# Minibinder swaps against acyl-CoA-binding domain-containing protein 5A

The starting design is a helical, 81-residue minibinder with no reliably modelled position on its target, acyl-CoA-binding domain-containing protein 5A from Pancrustacea. All structures and binding effects here are computed, not measured.

Target: MKNEYDSNANLRYGAFRRSTMAGSSPQQQFDAAVQLIRGLPKDGPFQPSNDMKLRLYGFFKQATEGPCTQPAPSFWDVVGKAKWAAWKNLGDLPSEQAMTSYVDEIKQTSVGV

Starting design: NALAELERALSGLLFLRPEKVAKAYVKAIKAFKASGTDPKTVRKIVKEFAKSIDDRLDWLDGSAEEKRRRLKRILRRAARQ

Predicted structure:
Amino acid sequence: MKNEYDSNANLRYGAFRRSTMAGSSPQQQFDAAVQLIRGLPKDGPFQPSNDMKLRLYGFFKQATEGPCTQPAPSFWDVVGKAKWAAWKNLGDLPSEQAMTSYVDEIKQTSVGV
Amino acid sequence: NALAELERALSGLLFLRPEKVAKAYVKAIKAFKASGTDPKTVRKIVKEFAKSIDDRLDWLDGSAEEKRRRLKRILRRAARQ
Repeated sequence: MKNEYDSNANLRYGAFRRSTMAGSSPQQQFDAAVQLIRGLPKDGPFQPSNDMKLRLYGFFKQATEGPCTQPAPSFWDVVGKAKWAAWKNLGDLPSEQAMTSYVDEIKQTSVGV
Repeated sequence: NALAELERALSGLLFLRPEKVAKAYVKAIKAFKASGTDPKTVRKIVKEFAKSIDDRLDWLDGSAEEKRRRLKRILRRAARQ
């Protein structure tokens, strides 16, 4: 039986799993999770819900840029407003907490299980 | 006014089908034209609405090129009417 992912995705999945098991820092786990997500095929078995995509986006922005200071986009920009809100609503969540929350989202999916 | 009506129509549309969003945009375009909005300004608004539909299909709903083309045509047609 062969894996459902190509060999690059399997390597990134392995790196992510090892990062969660070996006492890695929140930063190290976050970096591995981001690499895993960026390497996933668009037409693969991992198809996150819109809510999950927004949560991952918010945690990523908080972890990398801190609290949102950007103004809301135009109200007719439905996707932009949703992305902005997902980030803005995290408030003063510390970057390290945002990293662990991002990792936890991945752990809850078939990719991270 | 047209912006207030659009804002109400889009309230809670985060996960609505892009067809419903396009309907709200068409209504707003018609209202802008009826209020005498300059044609160059109407074209800019249509361009922004079309980009929002593209972003939605790319981000939230997945891609259907036929649906993308159809919804953008609807917006452009509304601008010409």

Each round alters the reference, the best design so far. Swapped residues are the binder's, and the partners they touch are the target's.

## 1. Position 7

Phenylalanine goes in place of Glu7, a first-helix residue with no established partner. The predicted verdict is an impaired binder. The placement stays uncertain, so contacts cannot explain why.

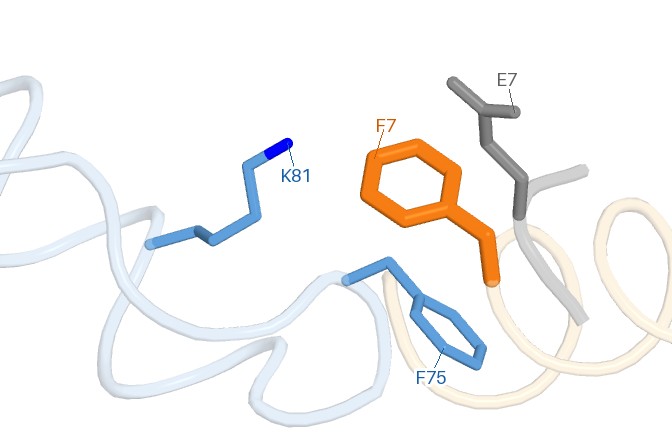
Phenylalanine in place of Glu7 near target Phe75 and Lys81, with the old side chain overlaid in gray, the new one orange and the target blue. In every panel, a dashed line is a polar contact in that particular model; the text counts only contacts that most of the models share.

## 2. Position 10

Tyrosine goes in place of Leu10, also in the first helix and without known contacts. Binding-wise, the variant is predicted to be impaired. Again there is no dependable pose to interpret.

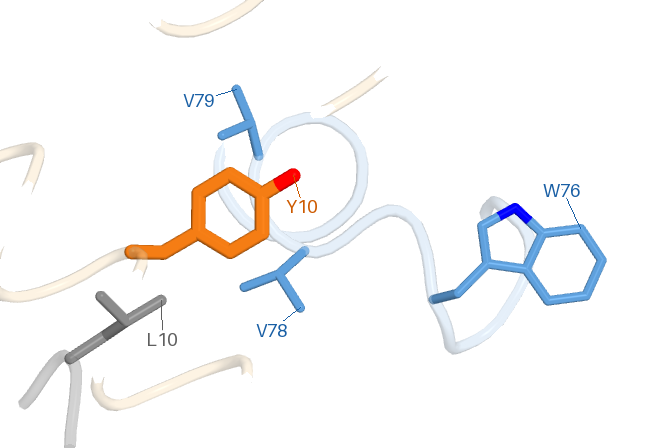
Tyrosine in place of Leu10, overlaid near target Trp76, Val78 and Val79.

## 3. Positions 7, 55 and 60

This round puts asparagine in place of Glu7, glutamate in place of third-helix Asp55 and phenylalanine in place of loop residue Leu60, none with established partners. The prediction looks like a step backward. The binder remains unplaced and the cause unclear.

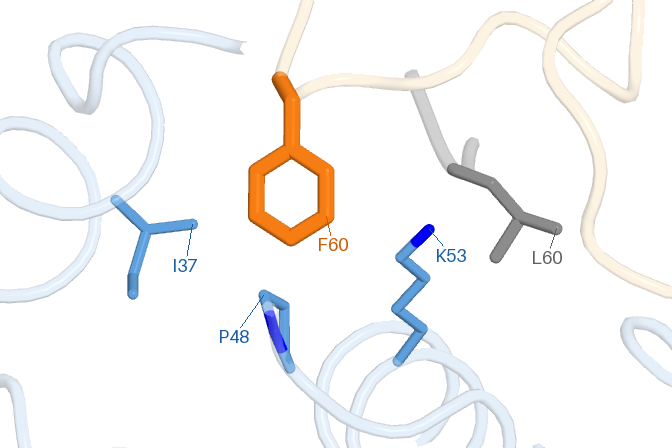
Phenylalanine in place of Leu60, overlaid near target Ile37, Pro48 and Lys53.

## 4. Positions 14, 45 and 59

Valine goes in place of loop residue Leu14, with leucine in place of Ile45 and phenylalanine in place of Trp59 in the third helix. None has known contacts. The predicted verdict is a greatly improved binder, which becomes the reference.

A definite pose emerges: Val14 meets Val78, Leu45 meets Trp76, and Phe59 nestles among Lys53, Leu54, Tyr57, Val79 and Lys83. The smaller ring may fit better between these hydrophobic groups and lysine stems, though no swap can be credited alone.

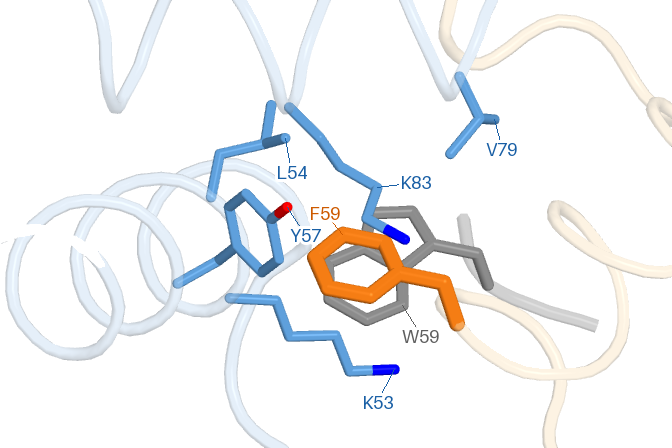
Phenylalanine in place of Trp59, with target Lys53, Leu54, Tyr57, Val79 and Lys83.

## 5. Position 56

Valine goes in place of Arg56, which rests on Val79 from the third helix. Predicted binding is improved, and this becomes the reference.

Val56 keeps that contact, and a compact hydrophobic group probably suits Val79 better than a long, charged one. Binder Phe15 gains Ala82, and binder Ser52 hydrogen-bonds to the Trp76 backbone. Binder Phe59 trades Tyr57 for Asn50, while binder Leu60 loses a backbone hydrogen bond to Lys53.

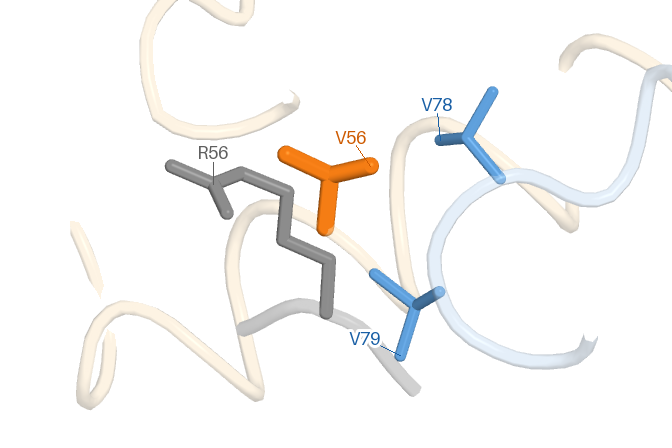
Valine in place of Arg56, with target Val78 and Val79.

## 6. Position 49

Leucine goes in place of Phe49, which lies against Trp76 from the third helix. In the model, this looks like a step backward. Leu49 still reaches Trp76, but binder Leu45 no longer does, suggesting that the aromatic ring helps organize the packing around the tryptophan.

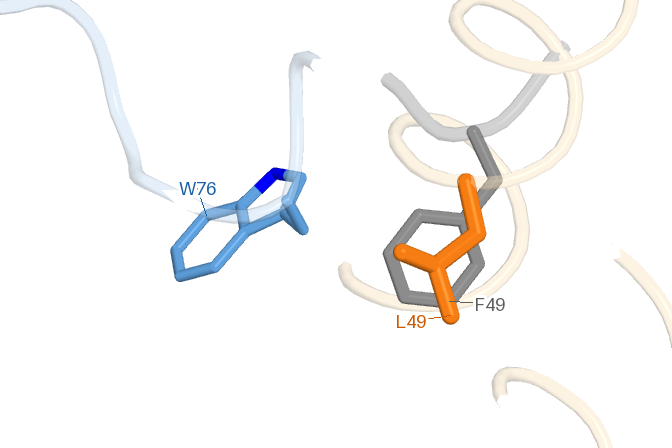
Leucine in place of Phe49, with target Trp76.

## 7. Positions 3, 10 and 15

Tyrosine goes in place of Leu3, valine in place of Leu10 and serine in place of Phe15. First-helix Leu3 touches Phe75, Leu10 touches Trp76 and Val78, and loop residue Phe15 covers Val78, Val79 and Ala82. The predicted verdict is a severely impaired binder.

Tyr3 shifts to Trp76, Val10 keeps only Trp76, and Ser15 has no lasting partner. Binder Ser52 loses its hydrogen bond. Other binder residues pick up Trp76 and Val78, but apparently cannot make up for the lost hydrophobic cover.

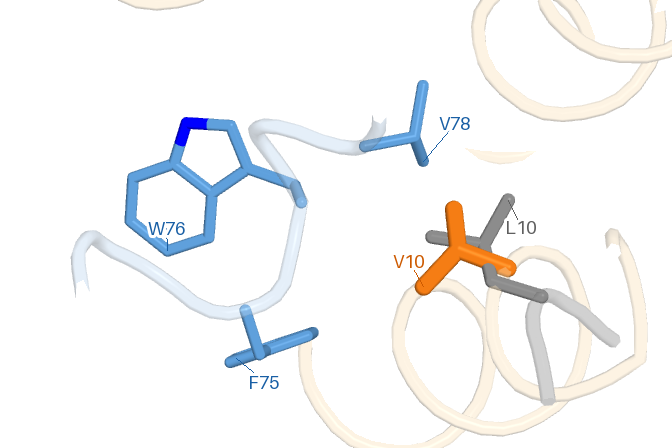
Valine in place of Leu10, with target Phe75, Trp76 and Val78.

## 8. Positions 13, 55 and 61

Lysine goes in place of Leu13, arginine in place of Asp55 and proline in place of Asp61. In the loops, Leu13 has no steady partner and Asp61 grazes Lys42 and Lys53. Asp55 sits near the similarly charged Asp77. Binding-wise, the variant is predicted to be improved, and all three swaps carry forward.

Lys13 forms a salt bridge with Asp51, and Arg55 forms one with Asp77, turning likely repulsion into attraction. Pro61 only brushes Gln47, Asn50 and Lys53, so charge matching is the likelier explanation.

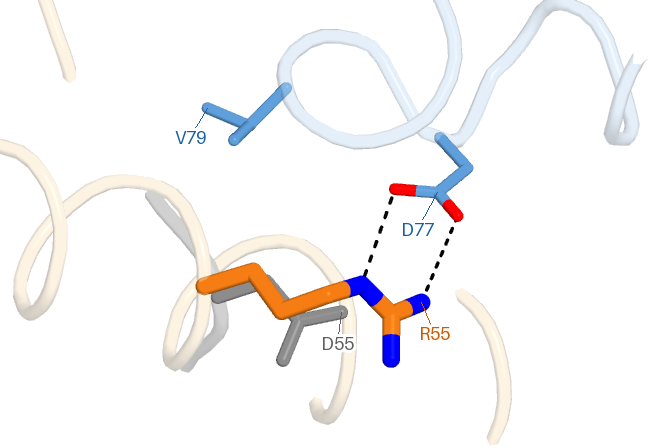
Arginine in place of Asp55, with target Asp77 and Val79.

## 9. Positions 13, 49 and 55

This round puts aspartate in place of Lys13, glutamine in place of Phe49 and glutamine in place of Arg55. The old residues bridge to Asp51, lean on Trp76 and bridge to Asp77, respectively. The prediction looks like a large step backward, with no reliable pose. Removing both positive charges and the ring could each contribute, and Asp13 may repel Asp51.

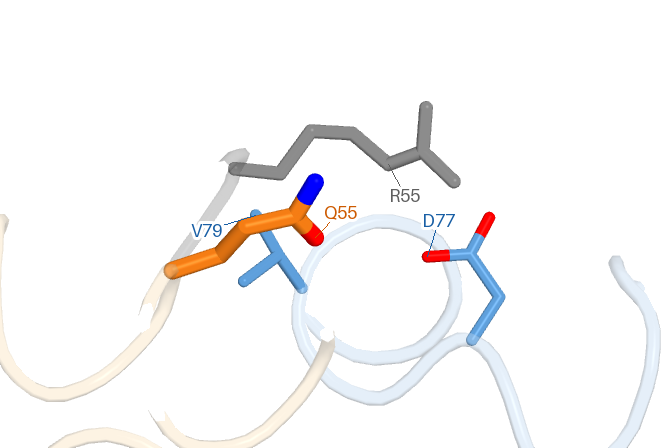
Glutamine in place of Arg55, with target Asp77 and Val79.

## 10. Positions 6, 15 and 56

Methionine goes in place of first-helix Leu6, which touches Phe75. Histidine goes in place of Phe15, over Val78, Val79 and Ala82, and isoleucine in place of Val56, beside Val79. The predicted verdict is a badly impaired binder.

Met6 keeps Phe75 and Ile56 adds Val78, but His15 merely skims Val78. The binder's Lys13 salt bridge and Leu45 contact disappear. Histidine's polarity on a hydrophobic patch is the main suspect, though it is not tested alone.

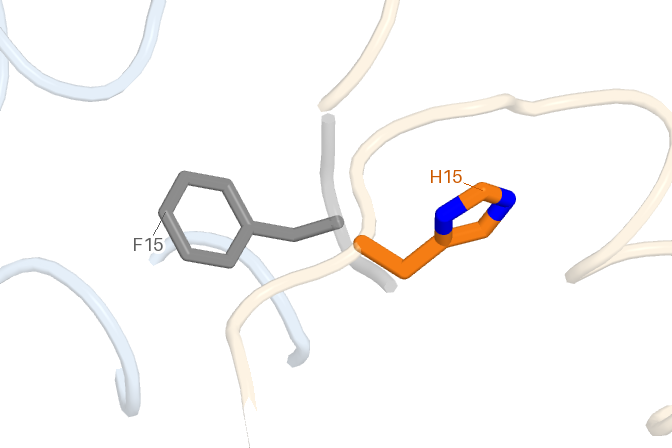
Histidine in place of Phe15, overlaid, with no target residue close enough to draw.

## 11. Positions 3, 6 and 16

Isoleucine goes in place of Leu3, lysine in place of Leu6 and methionine in place of Leu16. The first two leucines touch Phe75, and the third reaches Asn50 from a loop. Predicted binding is heavily impaired.

None of the new residues holds a contact. Binder Glu7 also leaves Phe75, and binder Leu10 leaves Trp76 and Val78. The first helix seems to lose its hydrophobic grip, despite new contacts from binder Ser11 to Asp51 and binder Tyr25 to Trp76.

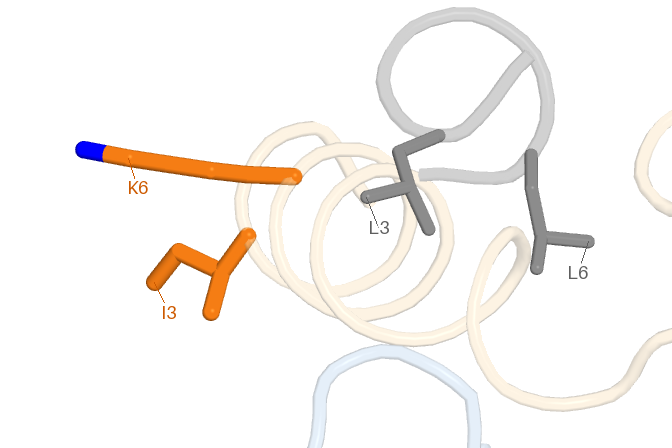
Isoleucine in place of Leu3 and lysine in place of Leu6, overlaid, with no target residue close enough to draw.

## 12. Position 61

Alanine goes in place of Pro61, which lightly touches Gln47, Asn50 and Lys53. In the model, this looks like a wash, and proline stays. Ala61 has no stable partner and binder Glu48 slips off Trp76, so neither these light contacts nor proline's rigidity seems essential.

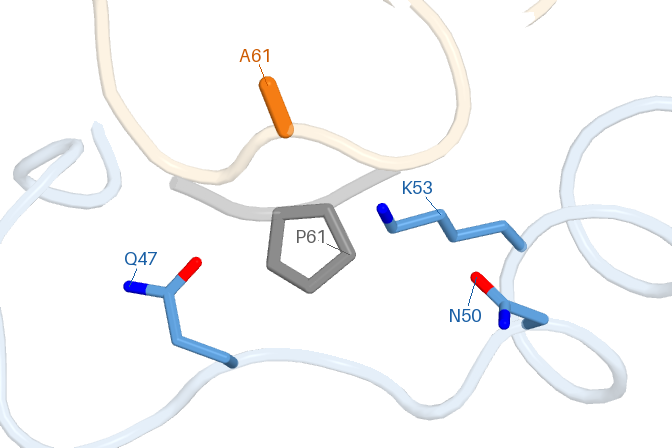
Alanine in place of Pro61, with target Gln47, Asn50 and Lys53.

## 13. Position 49

Leucine goes in place of Phe49, the partner of Trp76, now on the round 8 reference. The predicted verdict is a severely impaired binder. This single swap leaves the pose unresolved, suggesting that leucine cannot match the ring's broad face even with salt bridges available.

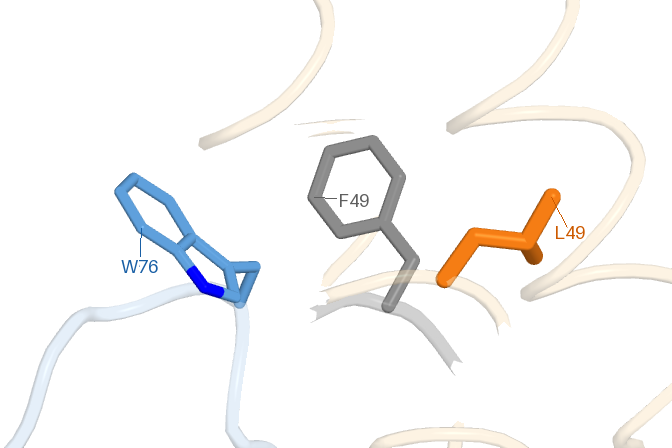
Leucine in place of Phe49, laid onto the reference pose beside target Trp76.

## 14. Positions 3, 7 and 10

Alanine goes in place of Leu3, methionine in place of Glu7 and serine in place of Leu10. All three old residues touch Phe75, and Leu10 also meets Trp76 and Val78. Binding-wise, the variant is predicted to be greatly impaired, with no trustworthy placement. Shrinking two leucines probably strips away too much hydrophobic surface.

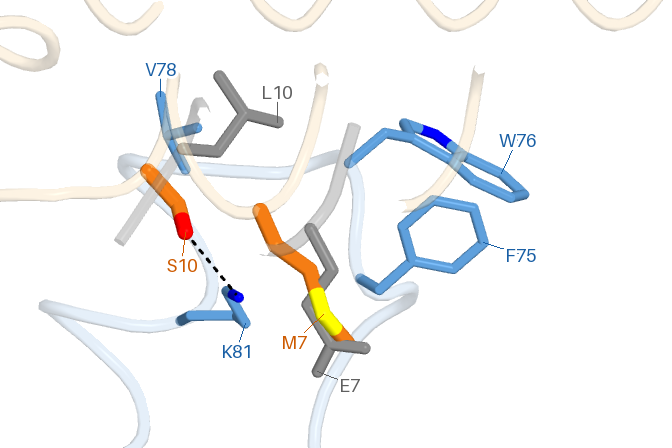
Serine in place of Leu10 and methionine in place of Glu7, with target Phe75, Trp76, Val78 and Lys81.

## 15. Positions 16, 49 and 59

This round puts glutamine in place of Leu16, asparagine in place of Phe49 and alanine in place of Phe59. Leu16 touches Asn50, Phe49 touches Trp76, and Phe59 sits among Asn50, Lys53, Leu54, Val79 and Lys83. The prediction looks like a major step backward. No clear pose survives, plausibly because two aromatic anchors vanish together.

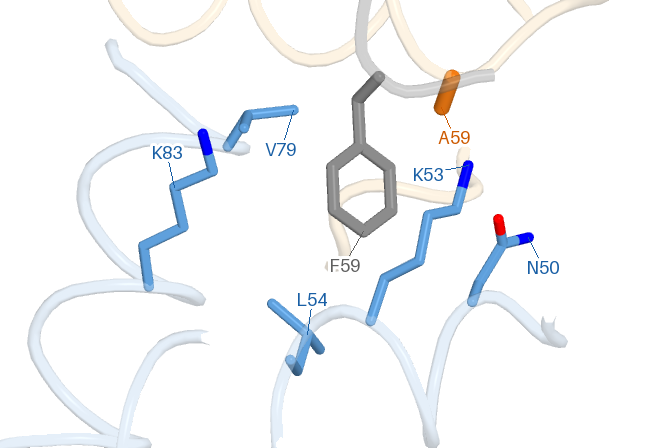
Alanine in place of Phe59, laid onto the reference pose with target Asn50, Lys53, Leu54, Val79 and Lys83.

## 16. Positions 7, 55 and 59

Isoleucine goes in place of Glu7, beside Phe75, and lysine in place of Arg55, which pairs with Asp77. Aspartate goes in place of Phe59, in the hollow around Leu54. The predicted verdict is a sharply impaired binder.

Ile7 retains Phe75 and Lys55 preserves the salt bridge, but Asp59 only grazes Asn50, Lys53 and Val79, and binder Val56 loses Val79. Losing the ring is the likeliest cause, as this site appears to favor hydrophobic bulk despite its lysines.

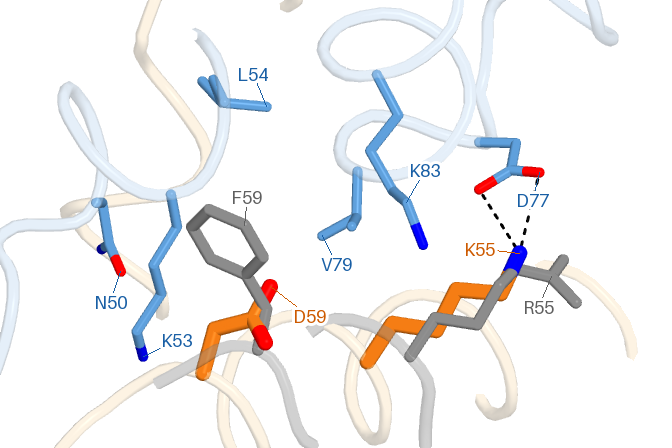
Aspartate in place of Phe59 and lysine in place of Arg55, with target Asn50, Lys53, Leu54, Asp77, Val79 and Lys83.

## What the target favors

The best design is the round 8 reference, carrying Lys13, Val14, Leu45, Arg55, Val56, Phe59 and Pro61. It is predicted to bind far better than the start, in a well-defined pose.

Final design: NALAELERALSGKVFLRPEKVAKAYVKAIKAFKASGTDPKTVRKLVKEFAKSIDRVLDFLPGSAEEKRRRLKRILRRAARQ

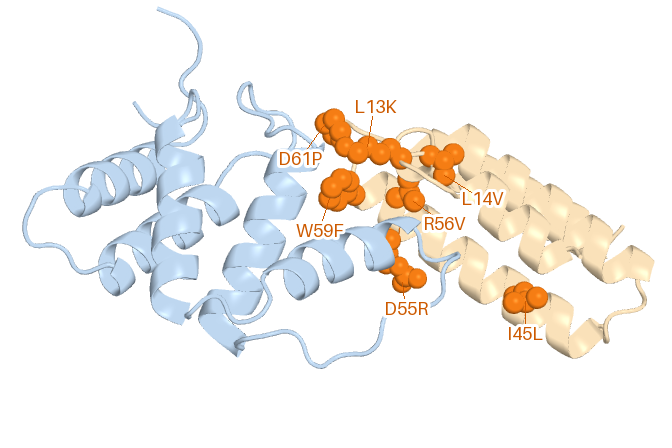
The final complex, with the target pale blue, the binder pale orange and the changed side chains as orange spheres.

The predictions favor hydrophobic cover over the target's Phe75, Trp76, Val78 and Val79. On the binder, that means leucines at 3, 6 and 10, phenylalanine at 15 and a compact valine at 56. Phe49 against Trp76 has the most direct support, while Phe59 fills the hollow between Lys53, Leu54, Val79 and Lys83. Positive side chains at binder positions 13 and 55 complement target Asp51 and Asp77, and position 61 accepts proline or alanine.

The predictions argue against trading the binder's three interface phenylalanines for small or polar residues, shrinking or charging its first-helix leucines, and placing acidic groups opposite the target's aspartates, although much of that evidence comes from combined swaps.